# Fitting a minibinder to YciA

YciA is an acyl-CoA thioester hydrolase, an enzyme that cleaves acyl-CoA thioesters. The site in question is a stretch of β-strands with adjoining loops and part of a helix, and the binder has 91 residues. All structures here are predictions, and every effect on binding is estimated from them rather than measured.

Target sequence: MSRHDPAFIEQKIAYSESRIAKVVFPPTINHHSTLFGGAALAWMDEVSFITATRFCRKRLVTVSTEKINFQTPIPSGSIVELVGRVSRVGNTSLTVTVTVFLESMYQDGSEAVINGQFNFVAVDDNGKSTPLFD

Starting binder: DVAEQFDKMEKFAENLEKNAGDNEEIKKLVDKFKKKFKKAKKEFEEVYKETGDPDSKEGRKIYREVMEEFLDLIDELGEYDDFDLVFFFAR

Folding the sequences together gives this model.
Amino acid sequence: MSRHDPAFIEQKIAYSESRIAKVVFPPTINHHSTLFGGAALAWMDEVSFITATRFCRKRLVTVSTEKINFQTPIPSGSIVELVGRVSRVGNTSLTVTVTVFLESMYQDGSEAVINGQFNFVAVDDNGKSTPLFD
Amino acid sequence: DVAEQFDKMEKFAENLEKNAGDNEEIKKLVDKFKKKFKKAKKEFEEVYKETGDPDSKEGRKIYREVMEEFLDLIDELGEYDDFDLVFFFAR
């Protein structure tokens, strides 16, 4: 089966999908919105890199991330689940979309509250871009 | 914010054009991107002016579309052995 086969690509997308769940604890400092938003971005960045690495086992460099101001406060005692999934596949580049779901500790169900896109390029040992698949 | 990402893309394209030298194929690729980028930047600036929000839903859509064109450019430039794309964007 060719590595350009849509079935091959769909298998890689499914395999690479990654999830992280976190409990939101009260911050220990008084000015929390910036730190809280920074924590969420760091979690999204982590999930995106894990997803990209599982999709493409080459060295990856980050080309861009969406800087999303997390303006809606997430209540303490919430569960957040971050799901990374490859949403675009180029020759040397890929995009991971990370979706953040908010869930109450005390009720079933969750709601997607934000997503962001993270873009990566595969590079060789010299830092030059290289195809995702040989 | 998204406005910063537009500025970074613009600087990257200017640098590519400066460093393309006499390579007509690279010049064509950069020119193709620059035309699309100029349109997208104008649309983004209008949305930002109207909304006051650098992260508006409409602005993010415009950004995502031009970012796809940017990634296409990077993909195509990777085919040129003497053209180094070690340049790293983050955050």

Each mutant is built on, and compared with, the working design, meaning the best so far. Changed residues always belong to the binder.

## Helix 3 and its surroundings

Arg60, in helix 3, pairs with target Glu66 and hydrogen-bonds to the target's Asn115 backbone, while loop residue Val86 rests on target Gly127. What happens with tyrosine in place of Arg60 and serine in place of Val86?

Result: Predicted affinity decreases. Tyr60 lies against Glu66 and bonds to the target's Lys67 backbone, while Ser86 hardly reaches Gly127. Losing the charge pair may contribute, but so may the reduced loop contact.

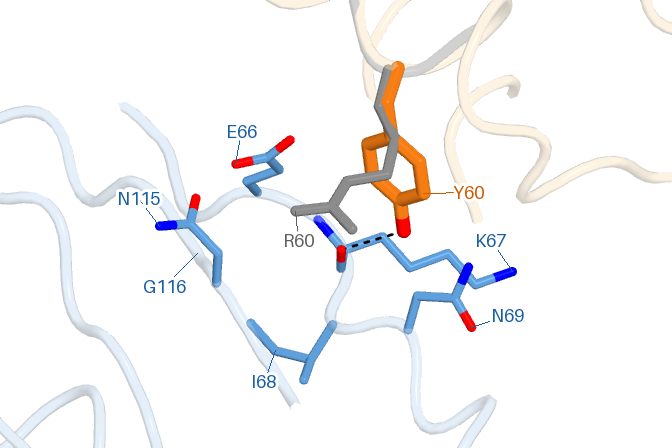
Tyrosine in place of Arg60 near target Glu66, Lys67 and Asn115, with the old side chain gray, the new one orange and target residues blue. In every panel, a dashed line is a polar contact in that particular model; the text goes by what most predictions agree on, which may be fewer bonds.

Loop residue Asp55 hydrogen-bonds to target Asn69, and Phe70 of helix 3 covers target Val63. What about asparagine in place of Asp55 and leucine in place of Phe70?

Result: The pair is predicted to be tolerated, though not kept. Asn55 settles against target Ile68, and the smaller Leu70 makes no lasting contact. Neither original interaction seems essential.

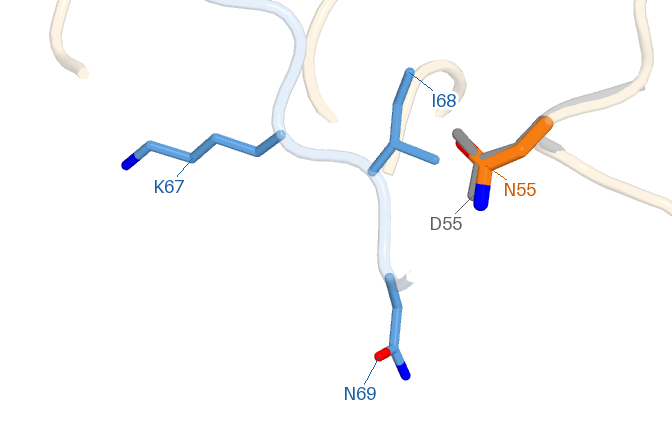
Asparagine in place of Asp55, with target Lys67, Ile68 and Asn69.

Glu4, in helix 1, forms a salt bridge with target Lys67, and Leu71 of helix 3 nestles against target Arg88, Ser93 and Asn119. How does the binder fare with valine in place of Glu4 and phenylalanine in place of Leu71?

Result: It is predicted to bind far more weakly and cannot be placed reliably. The ring may crowd leucine's niche, although a charge pair is also removed.

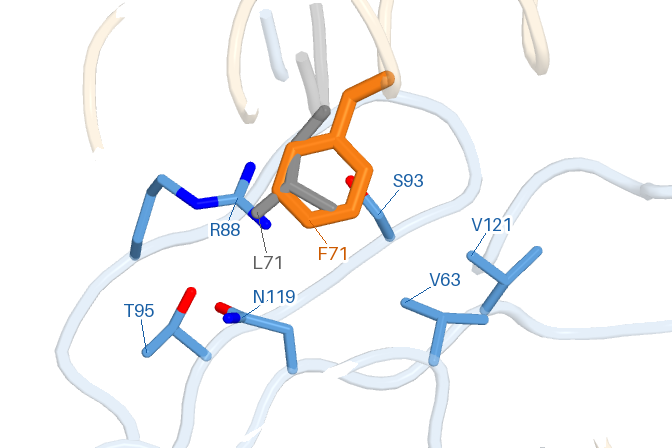
Phenylalanine in place of Leu71, with target Arg88, Ser93 and Asn119.

Gln5 of helix 1 grazes target Ser64, Thr65 and Lys67; Gly78 of helix 3 grazes target Ser129. What follows from serine in place of each?

Result: Predicted affinity is essentially unchanged, and the starting design stays. Ser5 bonds to the Thr65 backbone, but binder Asp75 loses its hold on target Gly90 and Ser93, so gain and loss may cancel.

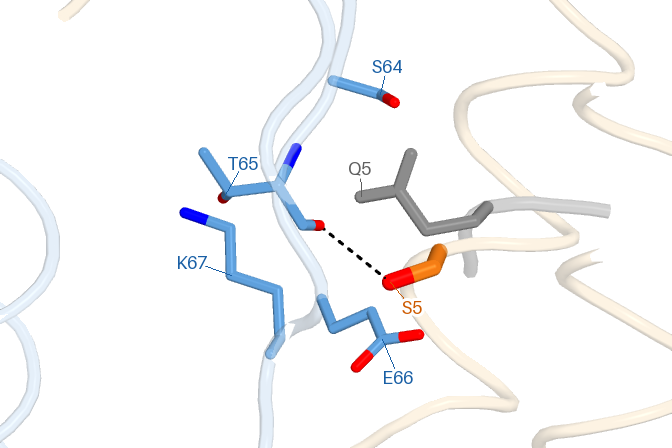
Serine in place of Gln5, beside target Ser64 through Lys67.

Recall that Arg60 pairs with target Glu66 and Leu71 sits against target Arg88, Ser93 and Asn119. What if we put phenylalanine in place of Arg60 and tyrosine in place of Leu71?

Result: The predicted effect is strongly negative, with no dependable binding arrangement. Both aromatics at position 71 accompany this outcome, suggesting limited room, though neither is tested alone.

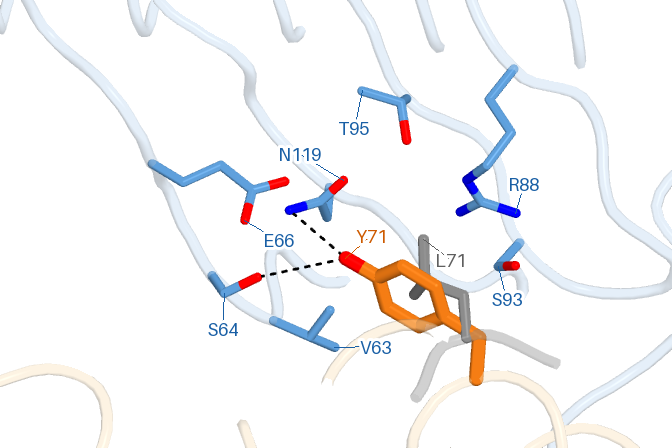
Tyrosine in place of Leu71, with target Val63, Arg88, Ser93 and Asn119.

## The C-terminal loop and its neighbours

In the binder's tail, Phe88 brushes target Val61 and Arg91 pairs with target Asp45. What do leucine in place of Phe88 and histidine in place of Arg91 do?

Result: Predicted binding holds level, and the mutant is set aside. Neither new residue keeps a stable contact, but binder Ile74 and Leu85 gain packing on target Val121 and Ser129, perhaps compensating.

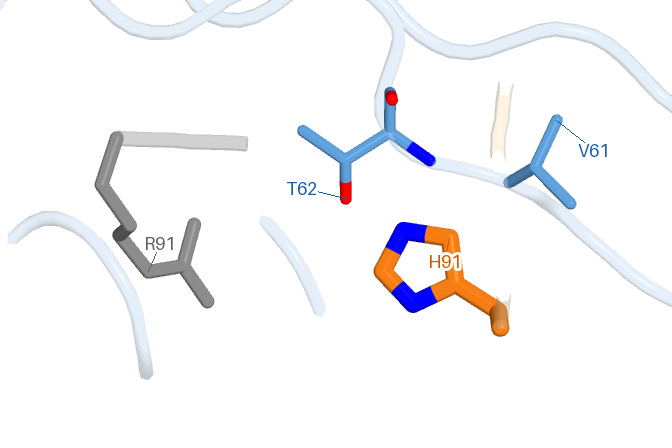
Histidine in place of Arg91 near target Val61 and Thr62, with the old binder overlaid on the new pose.

Gln5 lies lightly against target Ser64, Thr65 and Lys67, and the tail's Phe89 leans on target Val63. What comes of glutamate in place of both?

Result: The mutant is predicted to bind more tightly and becomes the working design. Glu5 keeps the same light contacts, and Glu89 only skims target Val61. These contacts do not explain the gain.

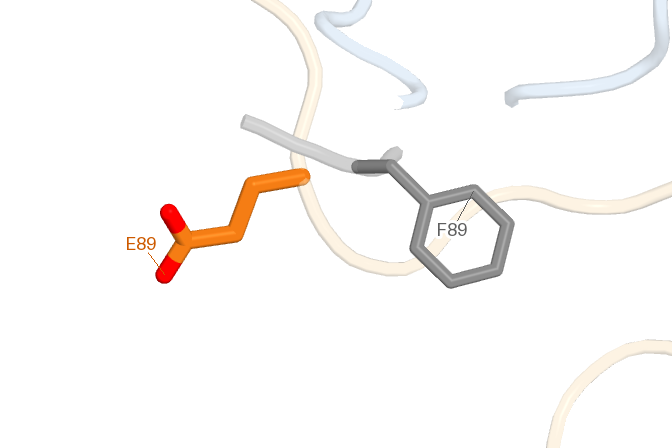
Glutamate in place of Phe89, with the old binder overlaid on the new pose and no target residue near enough to draw.

Ala3, in helix 1, has no regular target partner, and Val86 rests on target Gly127. What about leucine in place of Ala3 and lysine in place of Val86?

Result: Predicted affinity increases, and both changes are carried forward. Leu3 stays clear of the target, and Lys86 only brushes target Asn126 and Gly127. The benefit may be indirect: binder Leu71 and Ile74 now pack on target Val63, and Leu85 on target Val61, although some contacts with target Ser64 and Glu66 disappear.

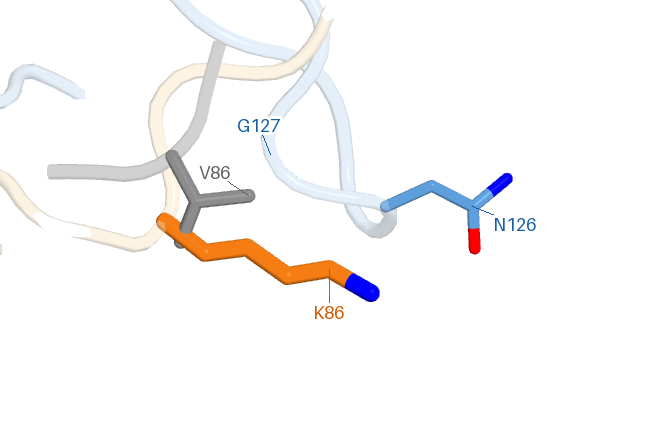
Lysine in place of Val86 near target Asn126 and Gly127, with the old binder overlaid on the new pose.

Asp75 of helix 3 pairs with target Arg88 and hydrogen-bonds to the target's Asn91, Thr92 and Ser93. Glu89 now bonds backbone to backbone with target Thr62. What happens with histidine in place of Asp75 and glutamine in place of Glu89?

Result: This is predicted to be severely damaging, leaving the binder's position uncertain. Asp75 is the likelier cause: glutamine can make the same backbone bond, whereas histidine cannot mimic a compact carboxylate accepting several hydrogen bonds.

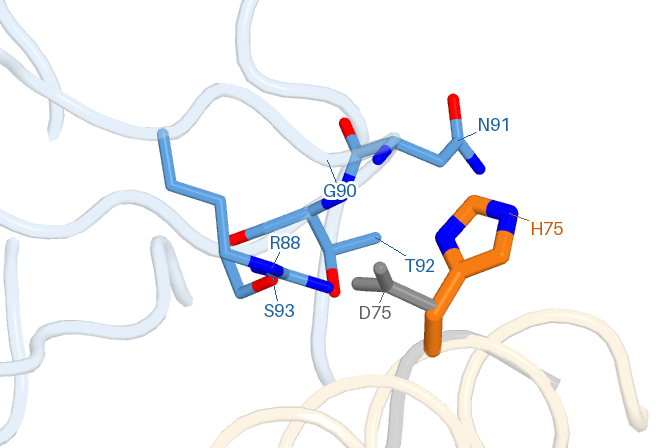
Histidine in place of Asp75 near target Arg88 and Gly90 through Ser93, with the mutant overlaid on the earlier pose.

Phe83 grazes target Lys128. Arg91 now pairs with target Asp45, hydrogen-bonds to target Leu60 and Thr62, and packs against those two, Phe49 and Phe120. What do tyrosine in place of Phe83 and histidine in place of Arg91 bring?

Result: They are predicted to weaken binding. Tyr83 bonds to target Ser129. His91 keeps hydrogen bonds, but loses the salt bridge and packs only on Phe49. Poorer filling may matter now that the tail is more engaged.

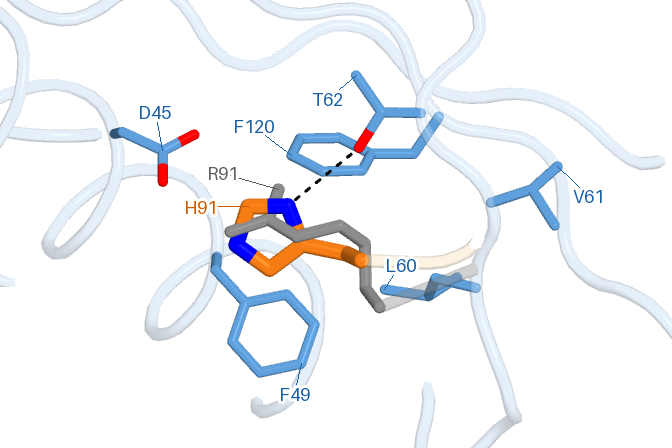
Histidine in place of Arg91, with target Asp45, Phe49, Thr62 and Phe120.

Asp55 bonds to target Asn69, Asp84 skirts target Asn126 through Lys128, and Arg91 occupies its pocket by target Phe49. What about asparagine in place of both aspartates, with histidine in place of Arg91?

Result: Predicted affinity drops sharply. Asn55 loses contact, Asn84 meets target Gly127, and His91 retains only target Phe49 and Thr62. Binder Asp75 also loses its bridge to target Arg88. These losses apparently outweigh new backbone bonds from Gly78 and Tyr80 to target Lys128.

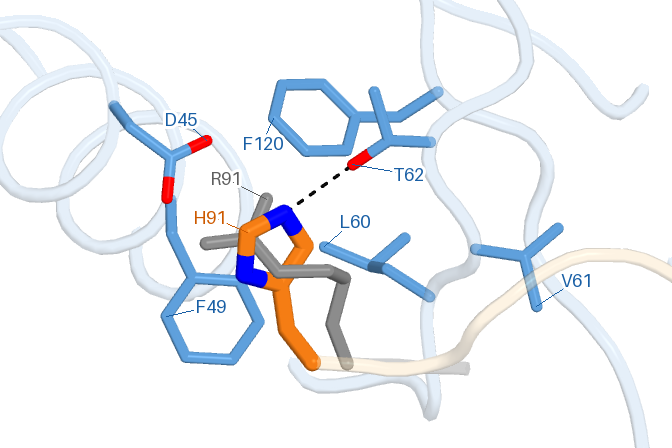
Histidine in place of Arg91, among target Asp45, Phe49, Leu60 and Thr62.

Phe83 grazes target Lys128, while Leu85 packs on target Val61, Val121, Val123 and Ser129 and bonds to the target's Gly127 backbone. What follows from glutamate in place of Phe83 and glutamine in place of Leu85?

Result: The mutant is predicted to bind much more weakly. Glu83 makes no lasting contact, Gln85 leaves the valines, and binder Arg91 loses target Leu60. Glutamine's long polar side chain may fit this patch poorly, loosening the tail.

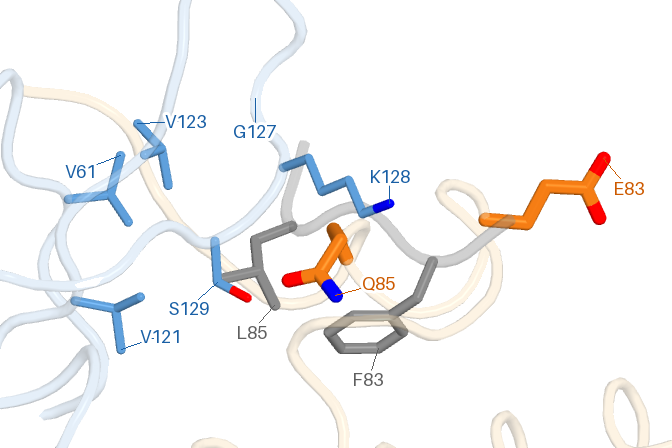
Glutamine in place of Leu85 and glutamate in place of Phe83, with target Val61, Val121, Val123 and Lys128.

## Across the helices and loops

Phe12 of helix 1 just reaches target Val63, Glu68 of helix 3 lies against target Arg88, and Asp84 skirts target Asn126 through Lys128. What happens with methionine in place of Phe12 and asparagine in place of both Glu68 and Asp84?

Result: The combination is predicted to be advantageous and becomes the working design. Flexible Met12 packs on Val63, while both asparagines touch the target only lightly. Binder Gly78 and Tyr80 gain backbone bonds to Lys128, as in the earlier Asn84 mutant. Either gain could help, and no change can take sole credit.

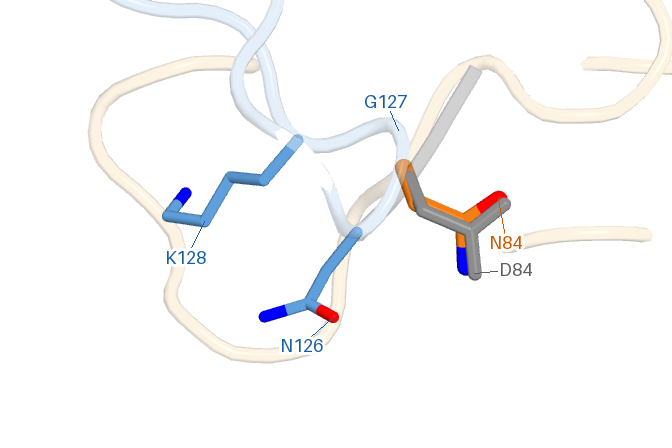
Asparagine in place of Asp84, beside target Asn126, Gly127 and Lys128.

Loop residue Asp53 brushes target Gln71, Arg60 pairs with target Glu66, and Tyr80 bonds to target Lys128. What about phenylalanine in place of Asp53, asparagine in place of Arg60 and tryptophan in place of Tyr80?

Result: The predicted effect is strongly negative. Phe53 finds no partner, Asn60 shifts to target Ile68, and Trp80 loses the backbone bond. Binder Asp75 also parts from target Arg88, so several lost polar links probably add up.

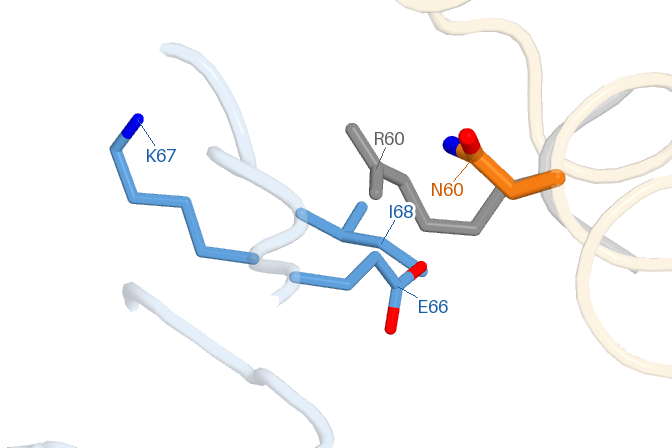
Asparagine in place of Arg60, with target Glu66, Lys67 and Ile68.

Asp75 grips target Arg88 and the nearby loop, Glu89 bonds to target Thr62, and Arg91 pairs with target Asp45. What do serine in place of Asp75, lysine in place of Glu89 and aspartate in place of Arg91 do?

Result: Predicted binding weakens greatly, and no trustworthy complex emerges. Serine lacks the charge to pair with Arg88, and Asp91 could repel Asp45; the effects cannot be separated.

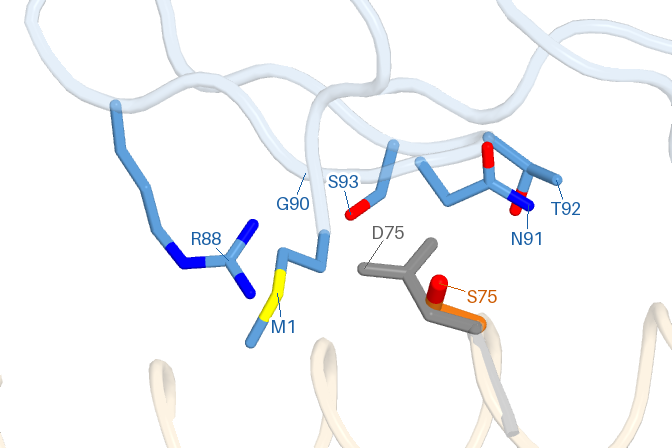
Serine in place of Asp75 near target Arg88 and Gly90 through Ser93, with the mutant overlaid on the earlier pose.

Along helix 3, Arg64 engages target Glu66, Asn115 and Gln117, Met67 lies on target Ser64 and Asn119, and Phe70 covers target Val63. What about histidine in place of Arg64, tyrosine in place of Met67 and valine in place of Phe70?

Result: These changes are predicted to be highly damaging, with no reliable docking. Leucine at 70 is tolerated in an earlier mutant, so suspicion leans toward histidine's shorter reach or tyrosine's bulk.

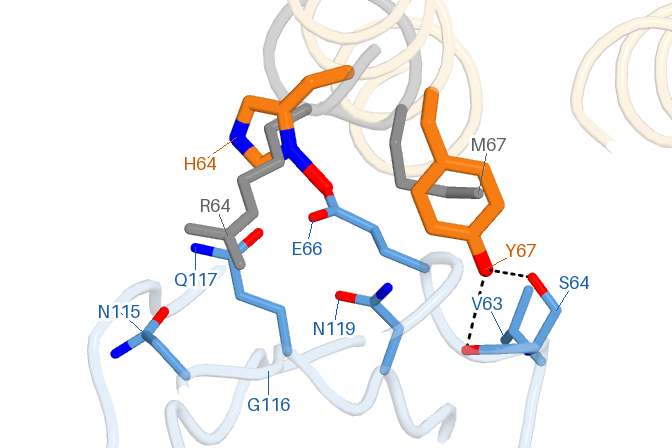
Histidine in place of Arg64 and tyrosine in place of Met67, with target Ser64, Glu66, Gln117 and Asn119.

Arg60 pairs with target Glu66, Leu85 covers the target's valine patch, and Arg91 bridges to target Asp45. What happens with histidine in place of Arg60, asparagine in place of Leu85 and valine in place of Arg91?

Result: Predicted affinity barely moves, and the working design stands. His60 hydrogen-bonds to Glu66. Unlike glutamine, Asn85 keeps target Val123 and bonds to target Gly127 and Ser129. Val91 packs on target Phe49, Leu60 and Phe120, suggesting that nonpolar contact can replace the salt bridge.

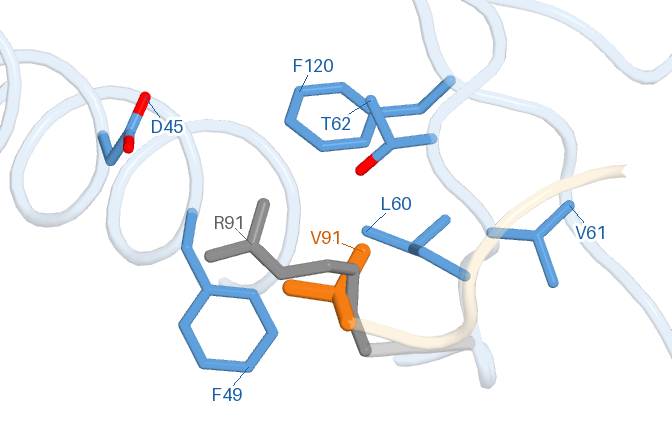
Valine in place of Arg91, with target Asp45, Phe49, Leu60 and Phe120.

Lys8 of helix 1 sits near the like-charged target Lys67, Ala90 grazes target Leu60 and Val61, and Arg91 fills its pocket by target Phe49. What about aspartate in place of Lys8 and leucine in place of both Ala90 and Arg91?

Result: The predicted effect is neutral, and the changes are not adopted. Asp8 forms a salt bridge with Lys67, Leu90 makes no stable contact, and Leu91 moves to target Val61 and Val63, which binder Phe88 leaves. The new charge pair may offset the vacated pocket.

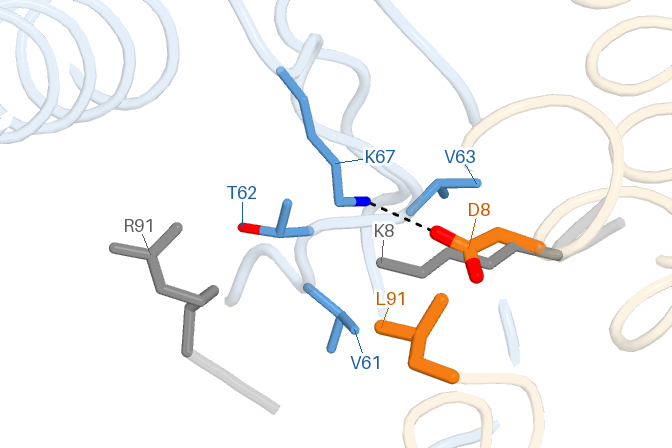
Leucine in place of Arg91 and aspartate in place of Lys8 near target Val61, Val63 and Lys67, with the old binder overlaid on the new pose.

## The whole interface

The best design carries Leu3, Glu5, Met12, Asn68, Asn84, Lys86 and Glu89. It is predicted to bind far more tightly than the starting binder, with a confidently modelled interface.

Final binder: DVLEEFDKMEKMAENLEKNAGDNEEIKKLVDKFKKKFKKAKKEFEEVYKETGDPDSKEGRKIYREVMNEFLDLIDELGEYDDFNLKFFEAR

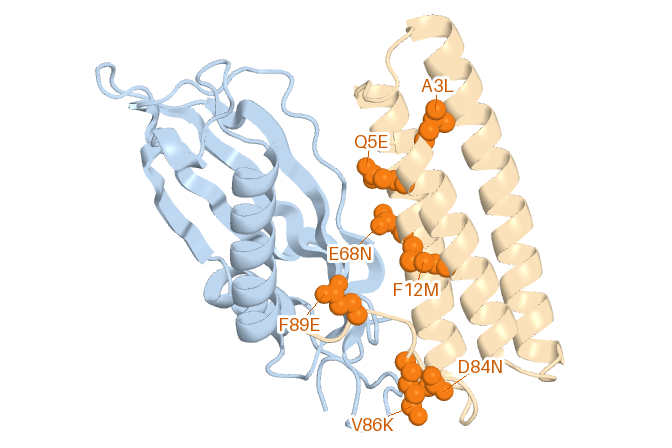
The final complex, with the target pale blue, the binder pale orange and side chains that differ from the start as orange spheres.

The predictions favor keeping the core of helix 3: Asp75 against target Arg88 and the adjoining loop, Leu71 and Met67 on the strands, and Arg64 at target Glu66. Position 60 suits arginine or histidine, each able to bond with Glu66. Nonpolar binder residues at 12, 71, 74 and 88 cover target Val63. In the tail, the predictions favor leucine at 85, with asparagine tolerated, and a side chain at 91 that packs well, such as arginine or valine.

They argue against aromatics at 71, replacing Asp75, glutamine at 85 and histidine at 91 once the tail is seated. Because these changes all come with others, each preference remains an inference.